Side-chain substitutions in a minibinder against a bacterial cytoskeletal protein

The target is a bacterial polymer-forming cytoskeletal protein, or possibly one domain of it.

Target sequence: MKYGVDYIDGVEVPQLVITEDFVIKGEHRGTVHVESGTLTIQGELHGTLDIQKGAKVIISGEQHGTVSVASGAEVIVYGELHGTTIINCESVVIVEEGGKLAGTLKNEGQLIIRGVFGGAQSGNGKLVLEENGQIKQPIIKNGISYYKWD

Starting binder, an 88-residue minibinder: EEEIDISPPSTKDVEILHINILVEDDGFILQISVKKGNELYTFFVNFEKPEGFEKVSKEEIEEALEVAKKILKEFFGIENIEFEVEKR

The predicted pose of the binder on its target:
Amino acid sequence: MKYGVDYIDGVEVPQLVITEDFVIKGEHRGTVHVESGTLTIQGELHGTLDIQKGAKVIISGEQHGTVSVASGAEVIVYGELHGTTIINCESVVIVEEGGKLAGTLKNEGQLIIRGVFGGAQSGNGKLVLEENGQIKQPIIKNGISYYKWD
Amino acid sequence: EEEIDISPPSTKDVEILHINILVEDDGFILQISVKKGNELYTFFVNFEKPEGFEKVSKEEIEEALEVAKKILKEFFGIENIEFEVEKR
Repeated sequence: MKYGVDYIDGVEVPQLVITEDFVIKGEHRGTVHVESGTLTIQGELHGTLDIQKGAKVIISGEQHGTVSVASGAEVIVYGELHGTTIINCESVVIVEEGGKLAGTLKNEGQLIIRGVFGGAQSGNGKLVLEENGQIKQPIIKNGISYYKWD
Repeated sequence: EEEIDISPPSTKDVEILHINILVEDDGFILQISVKKGNELYTFFVNFEKPEGFEKVSKEEIEEALEVAKKILKEFFGIENIEFEVEKR
């Protein structure tokens, strides 16, 4: 087995591997590896999303967990990213109008924001605001930084 | 280099969506996401460490979880929380 397994409700489940165009329409729990092609997430993904070189992911629904974007990969977000987003060098994430990146960003590549970004960020990558793109300001109370959405 | 996910406790009035520790080379970040009704709150707490930091100790995880308990109590009135660490 090229990848490991997940434990979901105490049951061992093989991780999902995508090698051609695929659509997740409902809820998927577990790790997803996108080796090639385009994965479209219309529903909800709960787990790690591993996006490898040359692959593309389109998120019109919701992603909960870690997203790792390898060099030469691309992610387009119309919906919501929650959790941690890792953008490696020579990769790109685009948050379109109406989209939200609501979580921690580790950016060594390029993030283009036409929607809203709110969260902690690190790395030496490029963040570009386009059109009506916004970076949400945190609220600081008793040394604690947080974001209130909507 | 390392992420540590923490299973959130079950509550009926406030949904804890995500508690995680992200390891950086100069420390780690405690991240908490909470949904209360239609409102989403995301919290970020930095724990600074000497450069070259690569791994969070058990003691550091416990310290971070005590901060998480404080945040949940102060912002949402949630008390008596038991956490389950998935990578113990």

The site combines a surface of strands and loops, including target His64, His82, Thr84 and Thr104, with the target strand running from Ile144 to Trp149. The binder's fourth strand pairs with that strand through backbone hydrogen bonds. All structures and effects on binding here come from computational prediction, not measurement. Each variant carries one substitution in the binder and is compared with the baseline, the best design up to that point.

1. Applied to the starting binder, threonine in place of Asn20 is predicted to benefit binding greatly. The asparagine, on the second strand, only grazes target Thr84, and threonine has no stable contact. However, binder His18 now packs against and hydrogen-bonds to target His64, and binder Gln31 bonds to the backbone of target His82. Threonine suits β-strands, so it may help by settling its neighbours. This variant becomes the baseline.

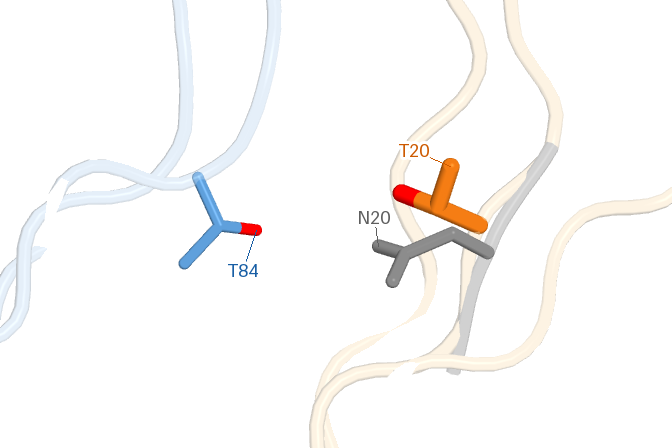
Threonine in place of Asn20 near target Thr84, with the old side chain gray, the new one orange and target residues blue. The close-ups each come from a single predicted structure, whose polar contacts are dashed; the text counts only contacts that most of the models share.

2. The model suggests that methionine in place of Arg88 hinders recognition of the target. The terminal arginine brushes target Gly47 and Thr48, while methionine brushes only Gly47. So small a contact change explains little, though this position may prefer a polar group.

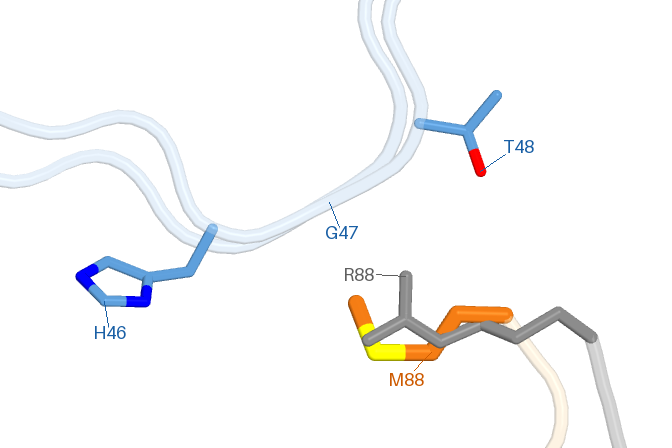
Methionine in place of Arg88, with target His46, Gly47 and Thr48.

3. Consider lysine in place of Phe43. Predicted affinity falls sharply. The phenylalanine, on the pairing strand, rests against target Ile144 and Tyr146; with lysine, the complex cannot be modelled with confidence. A charged, flexible chain is presumably a poor partner for this hydrophobic patch.

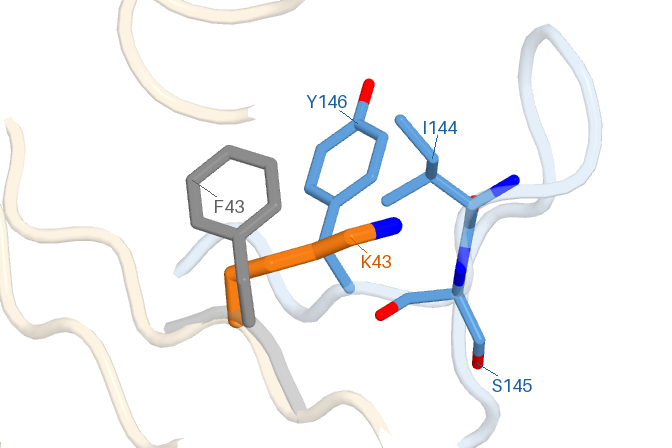
Lysine in place of Phe43, overlaid on the baseline's pose, with target Ile144, Ser145 and Tyr146.

4. The computed effect of tyrosine in place of Glu39 is neutral. The glutamate lies against target Lys148 and forms a salt bridge with it. Tyrosine gives up the charge pair but packs against target Lys148 and Asp150, apparently an even trade. The baseline stands.

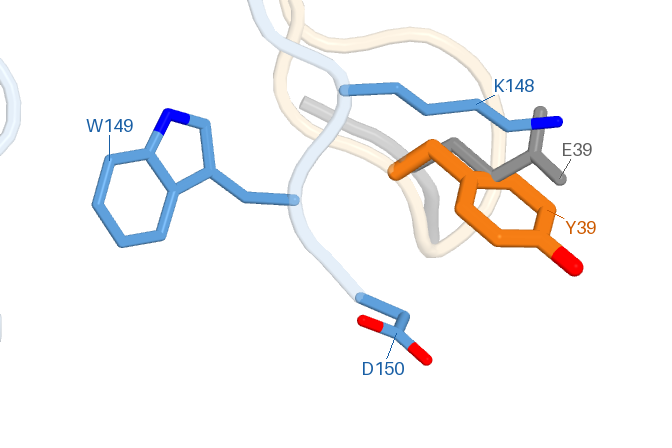
Tyrosine in place of Glu39, with target Lys148, Trp149 and Asp150.

5. Compared with the baseline, the binder with leucine in place of Glu39 shows essentially no change in predicted affinity. Leucine keeps only the packing against target Lys148. The salt bridge thus seems dispensable even without a new contact to compensate.

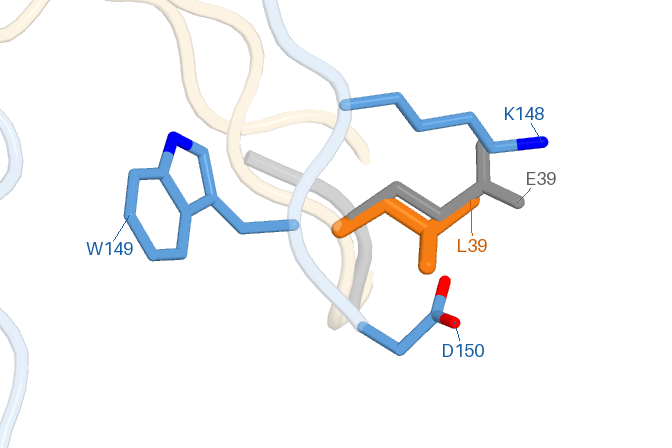
Leucine in place of Glu39, with target Lys148, Trp149 and Asp150.

6. Glutamine in place of Arg88 is predicted to be neutral for binding. It replaces arginine's glancing contacts with a hydrogen bond to target Thr48. Set beside methionine, this suggests that polarity serves the terminus without any need for charge. Arginine stays.

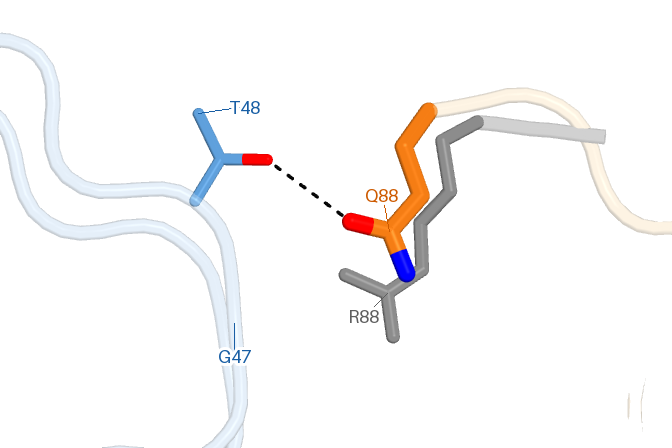
Glutamine in place of Arg88, with target Gly47 and Thr48.

7. The model suggests that leucine in place of Glu3 enhances recognition. On the first strand, glutamate hydrogen-bonds to target Thr66 and Thr84, whereas leucine packs against both. Threonines offer methyl groups as well as hydroxyls, and covering them may be cheaper than stripping water from a carboxylate. Binder Glu24 also gains packing against target Lys106. Leu3 joins Thr20 in the baseline.

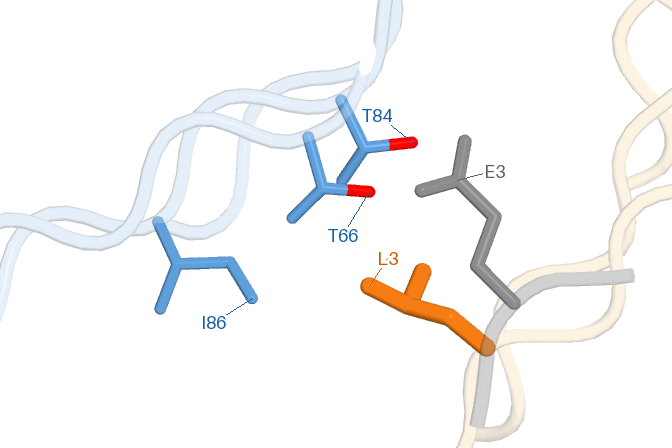
Leucine in place of Glu3, with target Thr66, Thr84 and Ile86.

8. Take phenylalanine in place of Ile71. Predicted affinity is greatly lowered. Either residue reaches from the helix to target Ile144, but with the ring, binder Leu22, Glu24 and Gln31 each lose a contact. The extra bulk may shift how the binder's sheet sits on the target.

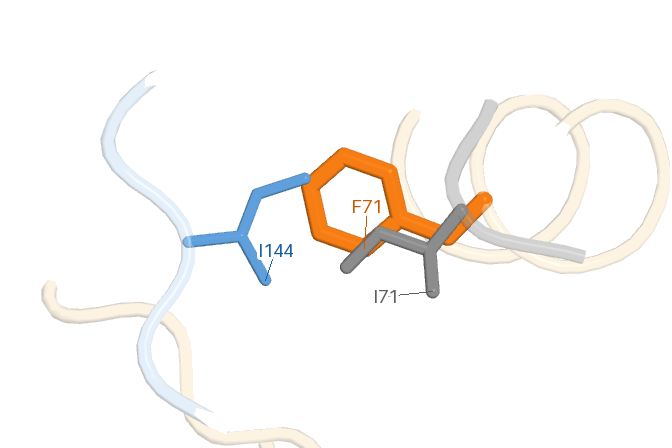
Phenylalanine in place of Ile71, with target Ile144.

9. The computed effect of methionine in place of Leu40 is strongly detrimental. Leucine packs against both target His82 and Trp149. Methionine keeps the histidine contact and the backbone hydrogen bond to the tryptophan, but no longer packs against it, and binder His18 and Leu22 lose contacts too. Leucine's branched shape probably fills this space better.

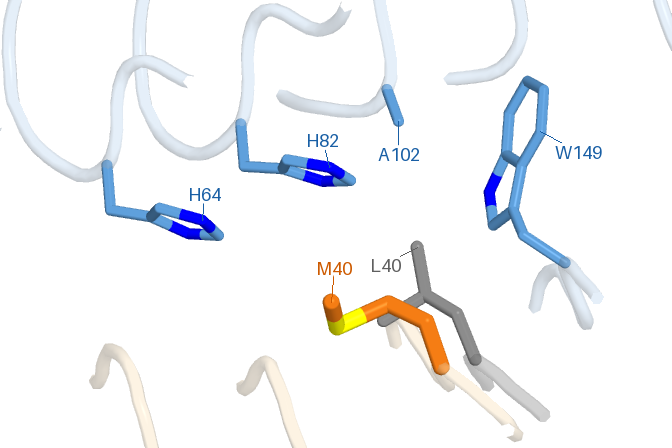
Methionine in place of Leu40, with target His64, His82, Ala102 and Trp149.

10. With isoleucine in place of Phe44, the binder shows about the same predicted affinity. The ring covers target Gly103, Thr104, Gly119, Ala120 and Tyr147. Isoleucine loses the first two but makes a backbone hydrogen bond to target Ser145. New links from binder Glu2 to target Lys106 and binder Asp5 to target Thr66 may help offset the losses. Phenylalanine is retained.

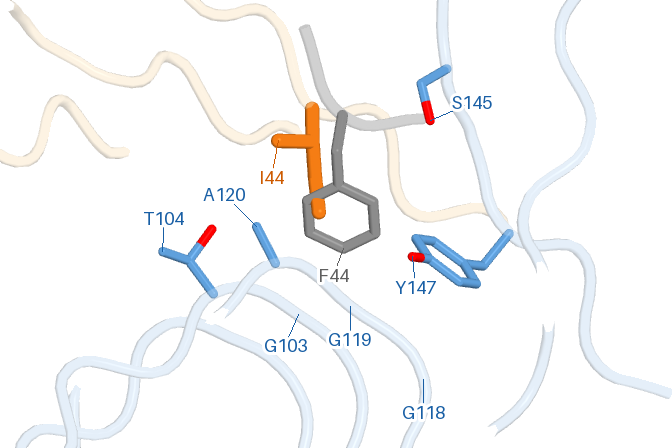
Isoleucine in place of Phe44, with the target surface around Gly103, Gly119 and Tyr147.

11. Leucine in place of Phe44 is predicted to be detrimental to binding. It trades the ring's contacts for the same set as isoleucine, so these do not explain the difference. The cause may lie elsewhere: the two new polar links do not appear, and binder His18 slips from target His64 and His82 toward Gly65 and Gly83.

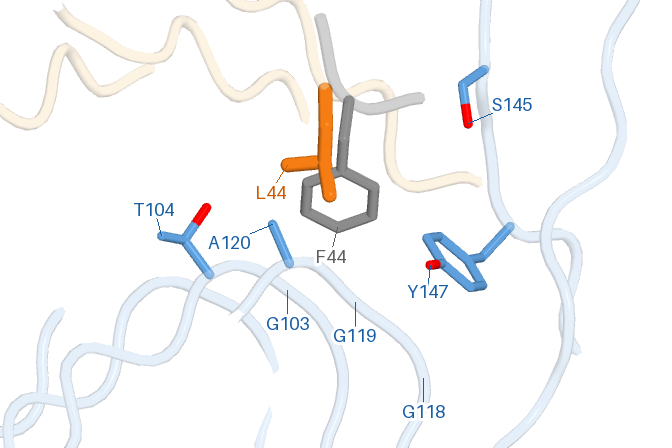
Leucine in place of Phe44, with the target surface around Gly103, Gly119 and Tyr147.

12. The model suggests that phenylalanine in place of Tyr41 leaves recognition essentially unaffected. Both rings lie against target Tyr146 and Lys148, so the hydroxyl seems to add little. The baseline keeps tyrosine.

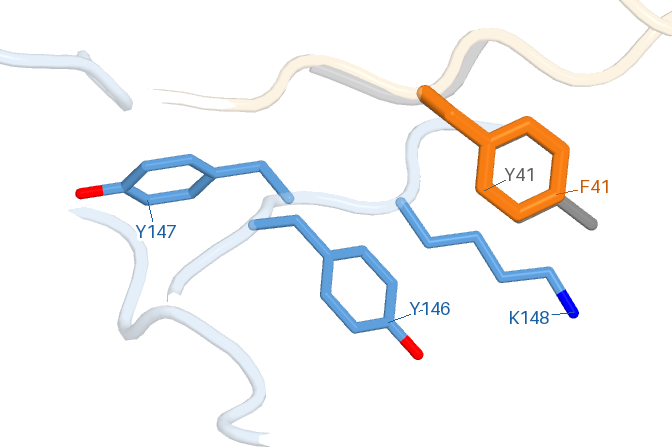
Phenylalanine in place of Tyr41, with target Tyr146, Tyr147 and Lys148.

13. Consider isoleucine in place of Ser33. Predicted affinity drops steeply. Serine, on the third strand, just reaches target His82, and isoleucine skims both that residue and target Gly83. Meanwhile binder Leu3, His18 and Leu22 each lose a packing contact, suggesting that the larger side chain wedges the surfaces apart.

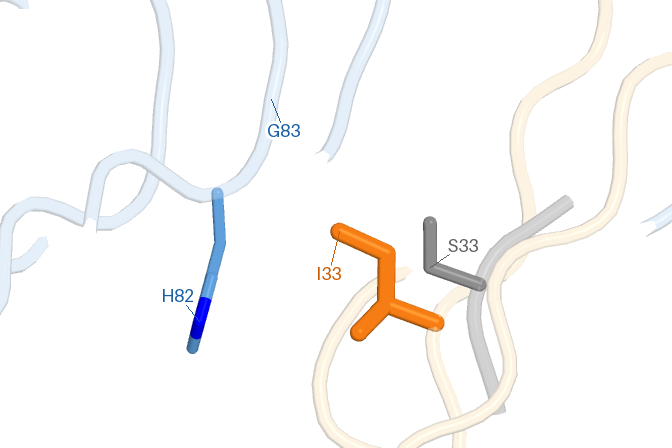
Isoleucine in place of Ser33, with target His82 and Gly83.

14. The computed effect of valine in place of Thr42 is highly unfavorable. Valine has nearly the same shape and keeps the backbone pairing with target Tyr147, but lacks the hydroxyl that bonds to target Trp149. Binder Gln31 also loses its bond to target His82. The hydroxyl therefore looks important.

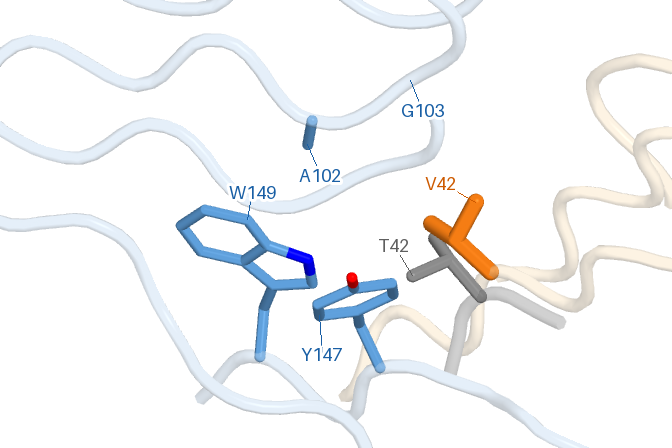
Valine in place of Thr42, with target Ala102, Gly103, Tyr147 and Trp149.

15. The binder with proline in place of Glu24 shows a large loss of predicted affinity. Glutamate packs against and forms a salt bridge with target Lys106, and hydrogen-bonds to target Ser122. Proline makes no lasting contact. Lacking an amide hydrogen, it may also distort the second strand, where His18 and Leu22 lose contacts, so the lost charge need not be the whole cause.

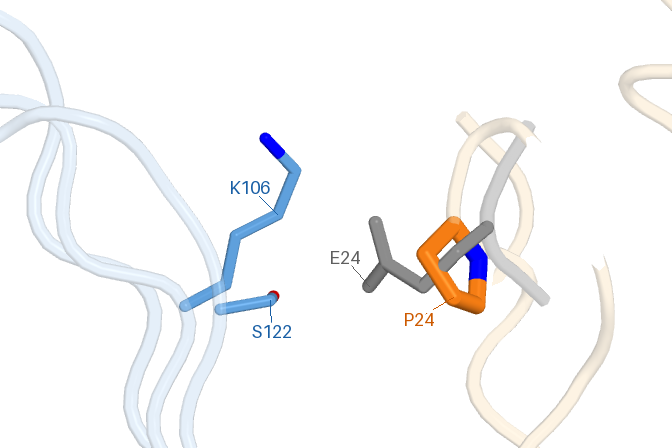
Proline in place of Glu24, with target Lys106 and Ser122.

16. Aspartate in place of Phe75 is predicted to weaken binding. From the helix, the ring covers target Lys141, Ile144 and Tyr146. The short, charged aspartate holds none of them, and neighbouring binder Glu74 lets go of target Asn142.

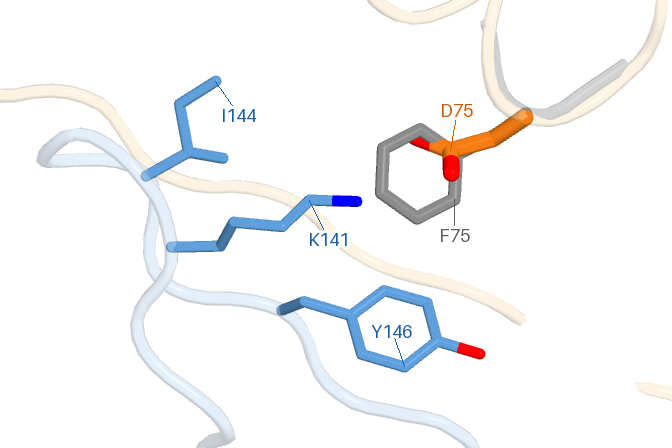
Aspartate in place of Phe75, with target Lys141, Ile144 and Tyr146.

17. The model suggests that glutamate in place of Phe75 hinders recognition. The longer acid forms a salt bridge with target Lys141, but the ring's packing is lost, as are binder Glu74's contacts with target Asn142. A charge pair apparently cannot replace hydrophobic cover here.

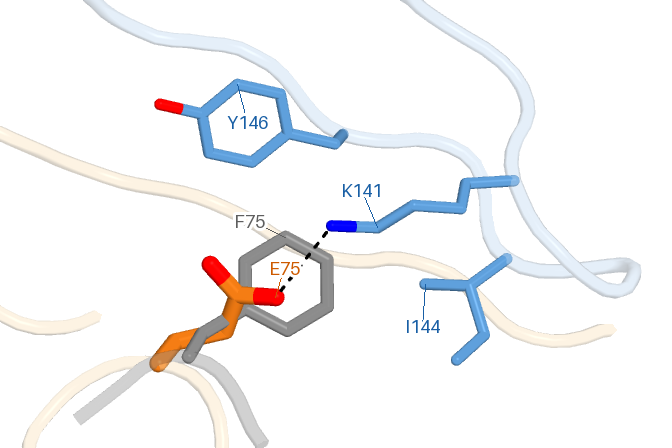
Glutamate in place of Phe75, with target Lys141, Ile144 and Tyr146.

The best design carries threonine in place of Asn20 and leucine in place of Glu3. Its interface is confidently modelled, and it is predicted to bind far better than the starting binder.

Final sequence: EELIDISPPSTKDVEILHITILVEDDGFILQISVKKGNELYTFFVNFEKPEGFEKVSKEEIEEALEVAKKILKEFFGIENIEFEVEKR

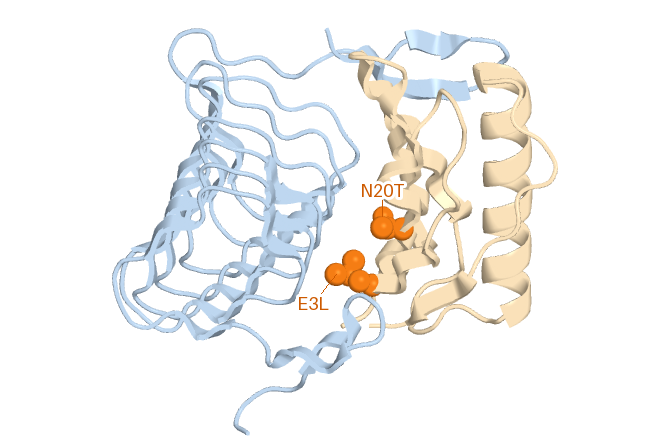
The final complex, target pale blue and binder pale orange, with the substituted side chains as orange spheres.

The predictions favor a binder that pairs with the target's Ile144 to Trp149 strand and fits its side chains closely. On the binder, that means leucine at 40 and the Thr42 hydroxyl against target Trp149, and Phe43, Ile71 and Phe75 around target Ile144. Across the sheet, they favor leucine at 3 over the target's threonines, threonine at 20, a small residue at 33, and keeping Glu24 beside target Lys106.

There is latitude at binder position 39, while 41 accepts either aromatic tried, 44 phenylalanine or isoleucine, and 88 either polar residue. The predictions argue against charge at 43 or 75, added bulk at 33 or 71, methionine at 40 or 88, valine at 42, leucine at 44 and proline at 24.